# Shaping a nanobody against a Roadblock/LAMTOR2 domain protein

The target, a Roadblock/LAMTOR2 domain-containing protein from the TACK group: MLSAEEVKKLDEACDKLVEHPKVRFAGVINDRGNMVAGDIKTGIKLYDTDARRKMRFNELVLEHSMRKEDDEILGSISFIASKREKVLMISIPMGEHLIIISAEPDSSVSEITGLCGKLFGL

The starting nanobody: QVQLVESGGGSVQAGGSLRLSCAASGQTSSLRVMGWFRQAPGKEREGVAALKTSRGKTYYADSVKGRFTVSLDNAKNTVYLQMNSLKPEDTALYYCAASRNPFLGLQYPESFDYWGQGTQVTVSA

The target's site spans a helix bearing V7, K8, D11 and D15, a stretch from M35 to I40 with F25 alongside, a loop running on to L46, and the helical residues D50 and R53. Numbering is sequential along each chain, with no antibody scheme.

All structures and binding changes here come from computation, not experiment. Each candidate carries mutations in the nanobody and is compared with the reference, the best design so far. Its mutations are kept only if it becomes the new reference.

## The CDR3 and CDR2 loops

Problem: Does predicted binding get worse or better with L106F in CDR3?

Solution: Worse, most likely. The binder's L106 has no lasting contact with the target, and with phenylalanine the complex cannot be modelled reliably. The contacts do not explain why.

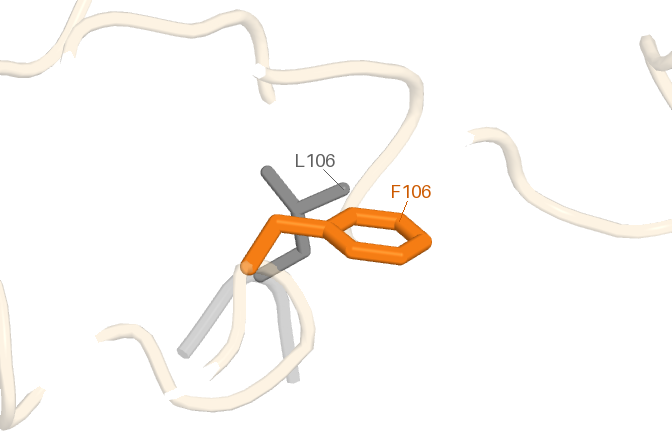
L106F, with no target residue near enough to draw; close-ups show old side chains in gray, new ones in orange and target residues in blue. These views use one predicted model apiece and draw its polar contacts as dashes; a bond that most other predictions lack is treated as absent in the text.

Problem: Is K52Y in CDR2 a predicted upgrade over the reference?

Solution: No, it is a large predicted downgrade. The binder's K52 forms salt bridges with target D11 and D39 and a hydrogen bond to the G38 backbone. The variant has no dependable placement, plausibly because neutral tyrosine cannot pair with those acids as lysine does.

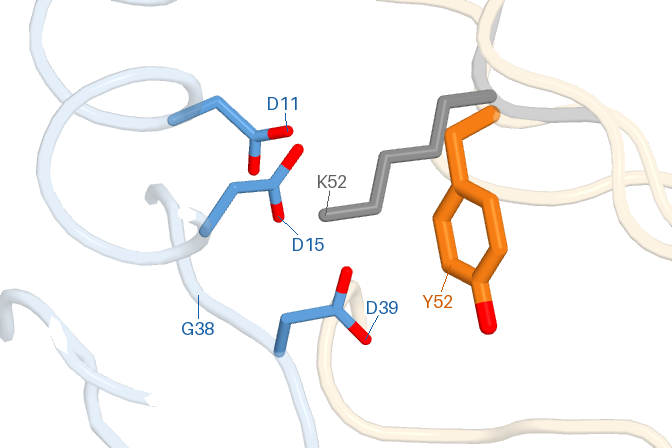
K52Y, overlaid beside target D11, D15, G38 and D39.

Problem: What does R55Y in CDR2 do to the modelled strength of the complex?

Solution: It strengthens it greatly in the model, and this candidate becomes the reference. Arginine forms salt bridges with target D11 and D15. Tyrosine instead lies against V7, K8 and D11 and hydrogen-bonds to D11. Binder S54 also reaches target V7, and binder Y108 meets I40 and L46. A ring covering the helix's nonpolar atoms seems worth more here than a positive charge.

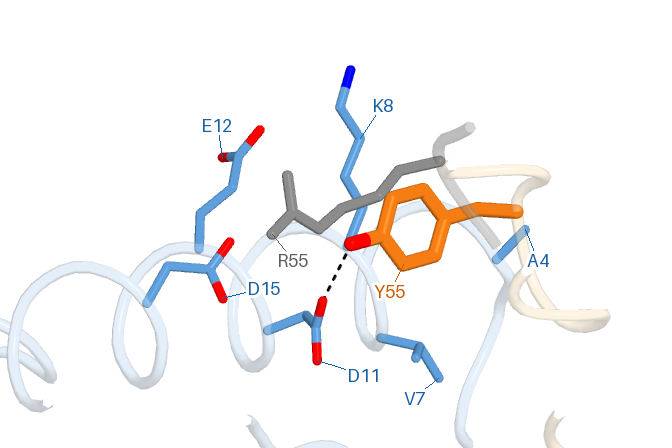
R55Y along the target helix, including V7, K8, D11 and D15.

## CDR3 beside target I40 and L46

Problem: In which direction do N101L, L106F and Y108A shift predicted affinity?

Solution: Downward; affinity likely drops. Binder positions 101 and 106 make no stable contact before or after. Y108 rests against target I40 and L46 and bonds to the I44 backbone, all of which alanine gives up. The binder shifts, and its Y55 loses V7 and the bond to D11. Removing the ring is a plausible cause, though it is not tested alone.

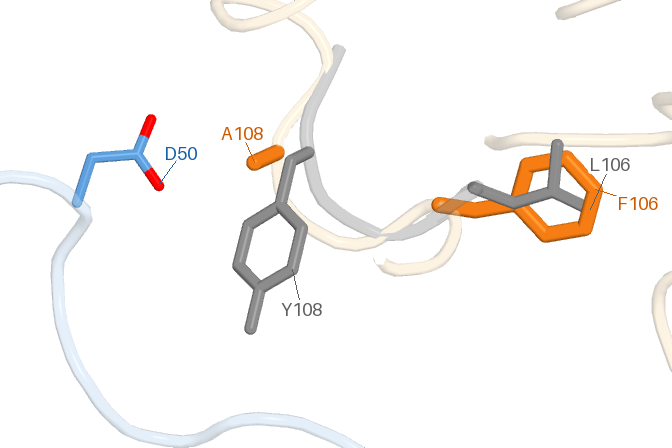
Y108A and L106F, overlaid, with target D50.

Problem: Is binding expected to get worse or better with N101L, G105L and S111L?

Solution: Better, most likely, giving a new reference. The old residues make little or no contact. Now L101 leans on target R53, L105 on I40 and L111 on L46, although binder K57 and Y59 lose their links to target D39. Added nonpolar contact probably outweighs that loss, but this candidate cannot divide the credit among the leucines.

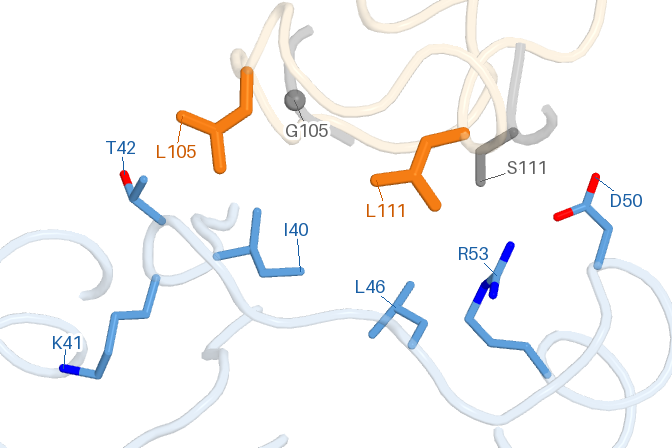
S111L and G105L near target I40, L46, D50 and R53.

## The target's helix and central strand

Problem: Do Y55F, P102H and F103V add up to a predicted upgrade?

Solution: No, the prediction is a severe downgrade. In the reference, binder P102 fits against target M35 through G38, while F103 touches F25, M35 and G38 through I40. The mutations replace the proline, shrink F103 and remove the hydroxyl of Y55. No trustworthy arrangement emerges, and no single mutation can be blamed.

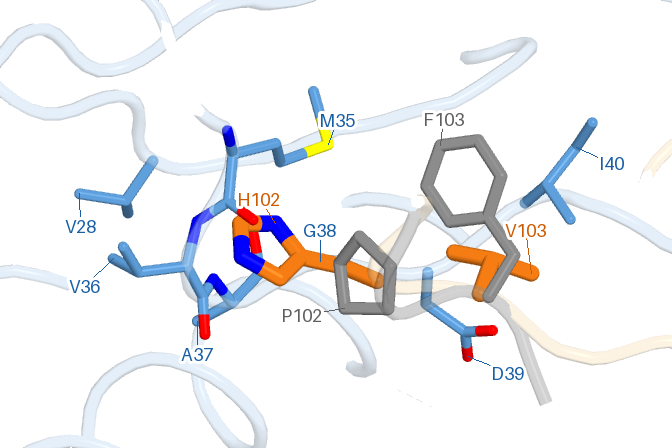
F103V and P102H, overlaid by target M35 through I40.

Problem: What do Y55R, L104P and Y108G do to the strength of the modelled complex?

Solution: They are predicted to weaken it greatly. The binder moves, with R55 pairing with target D15 in place of tyrosine's hold on V7, K8 and D11. Y108's bonds to the target's G43 and I44 backbone vanish, and P104, replacing a leucine without stable contact, only grazes D39. Reversing the helpful R55Y probably accounts for part of the damage.

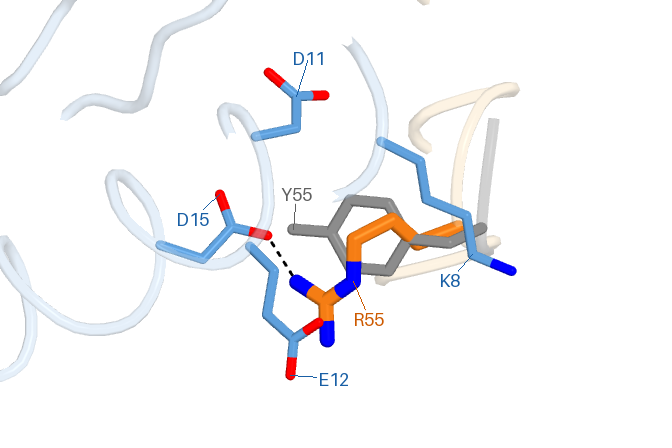
Y55R, overlaid, with target K8, D11, E12 and D15.

Problem: Which way does Y55N move predicted affinity?

Solution: Sharply downward; affinity likely falls a long way. Asparagine hydrogen-bonds to target D15 but gives up tyrosine's contacts with V7, K8 and D11, and the binder repositions. A small polar group apparently cannot replace the ring's broad surface.

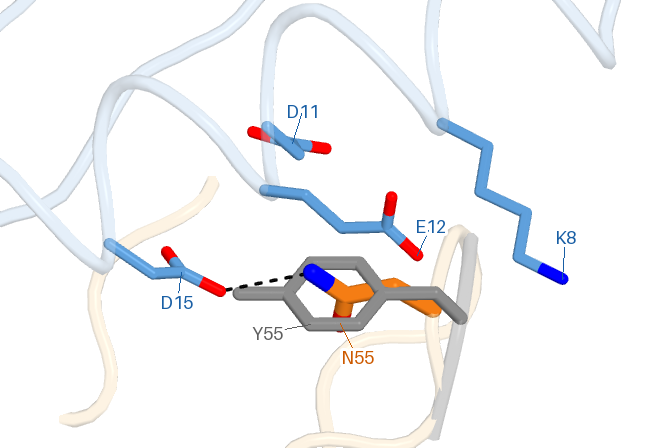
Y55N, overlaid beside target K8, D11, E12 and D15.

## The surface around target L46, D50 and R53

Problem: Does modelled binding get worse or better with L105G, Y108R and L111S?

Solution: Much worse, most likely. Removing the leucines leaves G105 just brushing target I40 and S111 away from L46. R108 trades tyrosine's backbone bonds for contact with L46, a bond to the D48 backbone and a salt bridge with D50, but sits near the like-charged R53. The binder shifts, and these gains do not seem to repay the lost nonpolar contact.

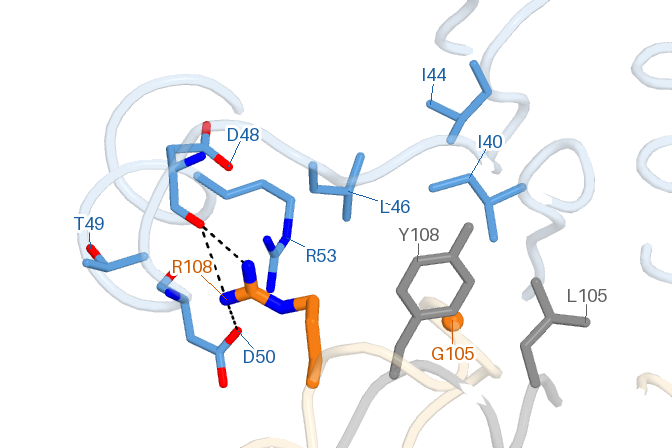
Y108R and L105G near target I40, L46, D48, D50 and R53.

Problem: Is the combination of L105V, L106F and D113N a predicted upgrade?

Solution: Yes, it is a predicted upgrade and becomes the reference. V105 keeps the contact with target I40, and position 106 still has no stable partner. Binder D113 sits near the like-charged target D50, whereas N113 hydrogen-bonds to it, and binder R100 gains a salt bridge there. Relieving repulsion is a plausible explanation, though D113N is not isolated. L106F, unfavorable alone earlier, is carried along without evidence that it helps.

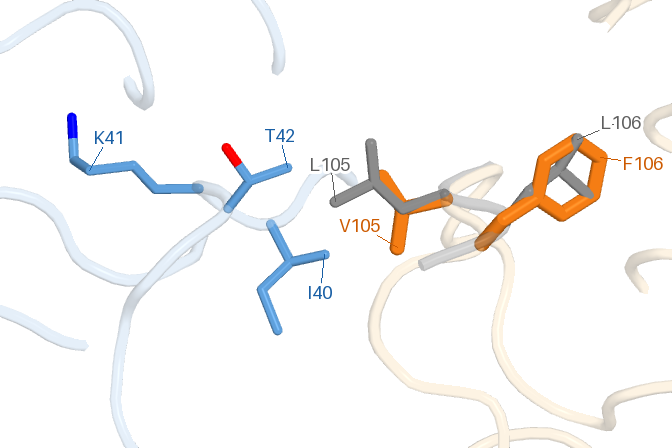
L105V and L106F near target I40, K41 and T42.

Problem: How does L111S affect the predicted strength of the complex?

Solution: It weakens it, according to the model. Leucine rests against target L46, while serine holds nothing steadily. Binder F103 picks up L46, but Q107 loses target T42 and Y108 its bond to the K41 backbone. This single reversal suggests that L111 contributes to the earlier gain from the leucines.

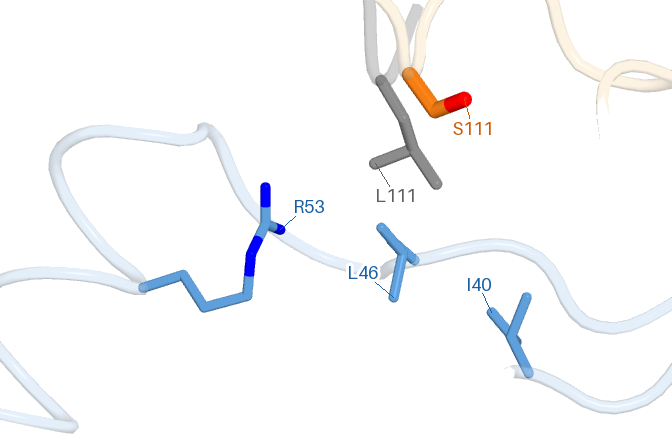
L111S near target I40, L46 and R53.

Problem: Which way do R32T, L101I and L111K push predicted affinity?

Solution: Far downward; a large drop is likely. In CDR1, R32 bonds to the target's M35 backbone and touches V36, while L101 lies against M35 and R53. Neither replacement keeps those contacts. K111 exchanges target L46 for a salt bridge with D50, close to the positive R53, and the binder shifts and loses its R100 bridge to D50. The mutations' separate costs are unknown.

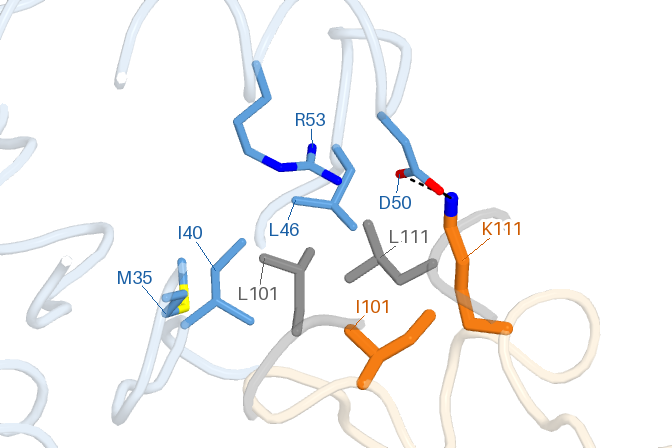
L111K and L101I near target M35, L46, D50 and R53.

## Binder P102 and the target strand

Problem: Should we expect worse or better binding with Y55N, P102F and N113D?

Solution: Far worse, most likely, and the binder cannot be placed with confidence. Y55N is already costly alone, P102F puts a bulky ring where proline fits against target M35 through G38, and N113D restores an acid at the position facing target D50. Each could contribute.

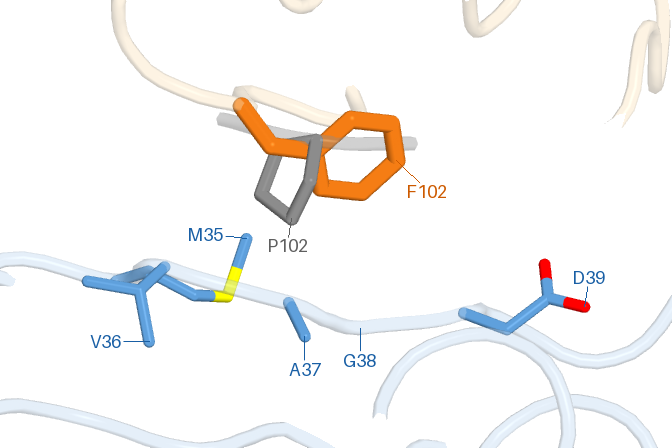
P102F beside target M35 through D39.

Problem: Are S54D, P102R and F103Y together a predicted upgrade?

Solution: No, they are a steep predicted downgrade, with no reliable model of the complex. Binder S54 touches target V7, while P102 and F103 cover the surface around M35 and G38. Charges and an extra hydroxyl may suit these largely nonpolar contacts poorly, but their effects cannot be separated.

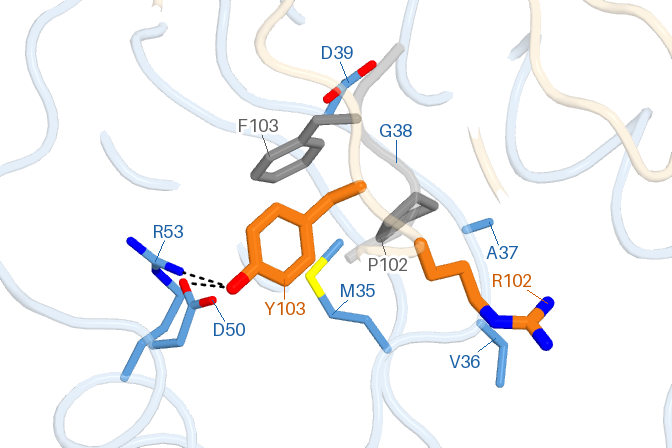
F103Y and P102R near target M35 through D39, D50 and R53.

Problem: What does P102I do to the computed strength of the complex?

Solution: It is predicted to weaken it severely. Isoleucine keeps target M35, V36 and A37 but loses G38. Binder S54 loses target V7 and Y108 loses I40, though some contacts form elsewhere. Being nonpolar is apparently not enough: proline's compact ring and restricted backbone may set the loop's shape.

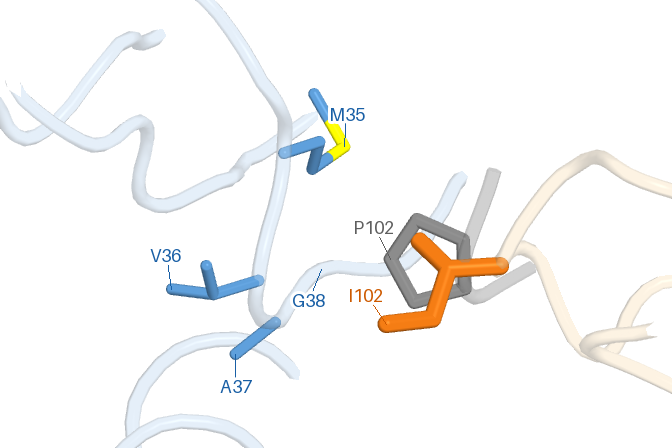
P102I beside target M35, V36, A37 and G38.

## CDR2 along the target helix

Problem: In which direction does Y55I shift modelled affinity?

Solution: Steeply downward; affinity likely drops. In this reference, tyrosine covers target A4, V7, K8 and D11 and bonds to D11. Isoleucine touches D15 instead, and the binder moves, breaking the bridge from its R100 to target D50. A short, branched side chain probably cannot span the same surface.

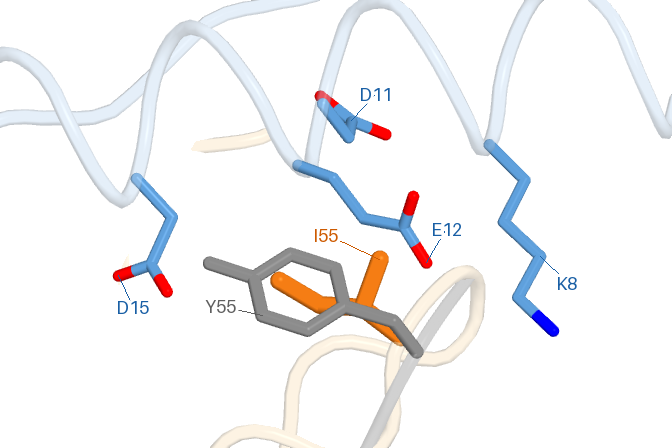
Y55I, overlaid with target K8, D11, E12 and D15.

Problem: Does predicted binding get worse or better with S54R?

Solution: Much worse, most likely. Arginine keeps serine's contact with target V7 and adds a bond to the L2 backbone, yet binder P102 loses target V36 and F103 loses F25. The larger residue may disturb how CDR3 sits, though the contacts only partly explain so large a fall.

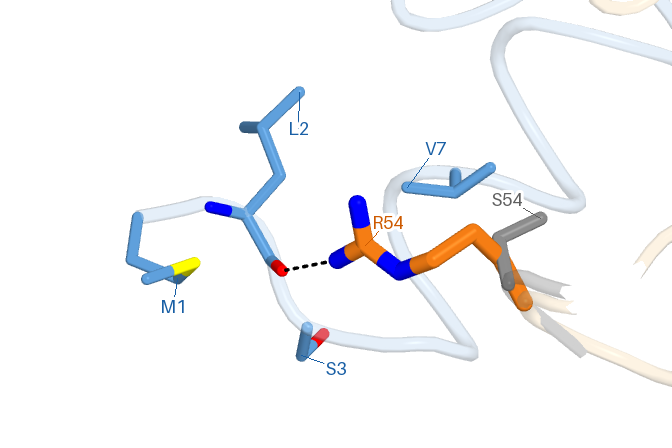
S54R near target M1, L2, S3 and V7.

Problem: Is Y55M a predicted upgrade over the reference?

Solution: No, it is a major predicted downgrade. Methionine lies along target D11, E12 and D15, giving up A4, V7, K8 and the hydrogen bond to D11, and the binder shifts. Like arginine, asparagine and isoleucine here, it ends up toward D15, suggesting that tyrosine's shape and hydroxyl anchor CDR2 near V7.

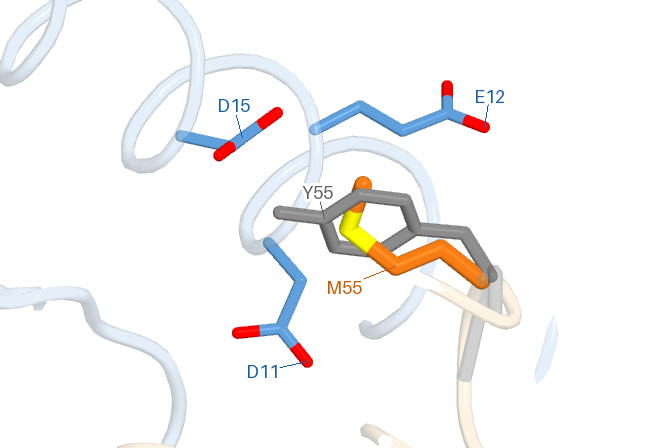
Y55M, overlaid near target D11, E12 and D15.

## What this target wants

The best design carries R55Y, N101L, G105V, L106F, S111L and D113N. It is predicted to bind far better than the start, with a confidently modelled interface.

Its sequence: QVQLVESGGGSVQAGGSLRLSCAASGQTSSLRVMGWFRQAPGKEREGVAALKTSYGKTYYADSVKGRFTVSLDNAKNTVYLQMNSLKPEDTALYYCAASRLPFLVFQYPELFNYWGQGTQVTVSA

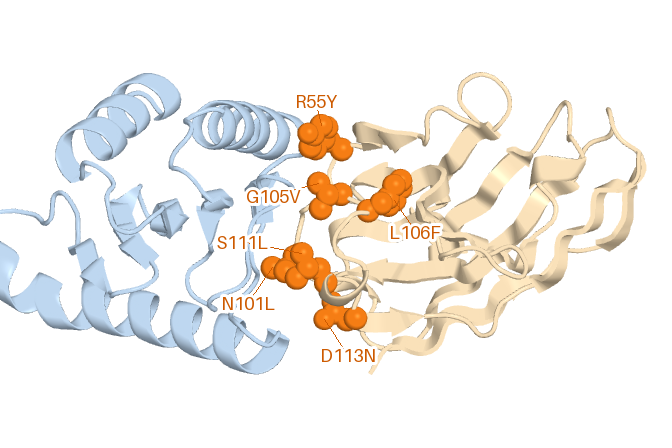
The whole final complex, with the target pale blue, the binder pale orange and side chains that differ from the start as orange spheres.

Along the target's helix, the predictions favor tyrosine at binder position 55, lysine at 52 to pair with D11, and the small serine at 54 beside V7. On the central strand they favor proline at 102, with F103 next to it and R32 bonding to the target's M35 backbone.

Farther along, they favor leucine at binder position 111 against target L46. Support for L101, a nonpolar residue at 105, Y108 along the target loop and neutral N113 facing D50 comes only from combined mutations, as does that for F103 and R32.

The predictions argue against replacing binder K52, Y55 or P102 with the residues tried, placing arginine at 54, or setting an acid opposite target D50. Although the site is rich in acids, the models do not favor giving up close nonpolar or aromatic contact just to gain a salt bridge.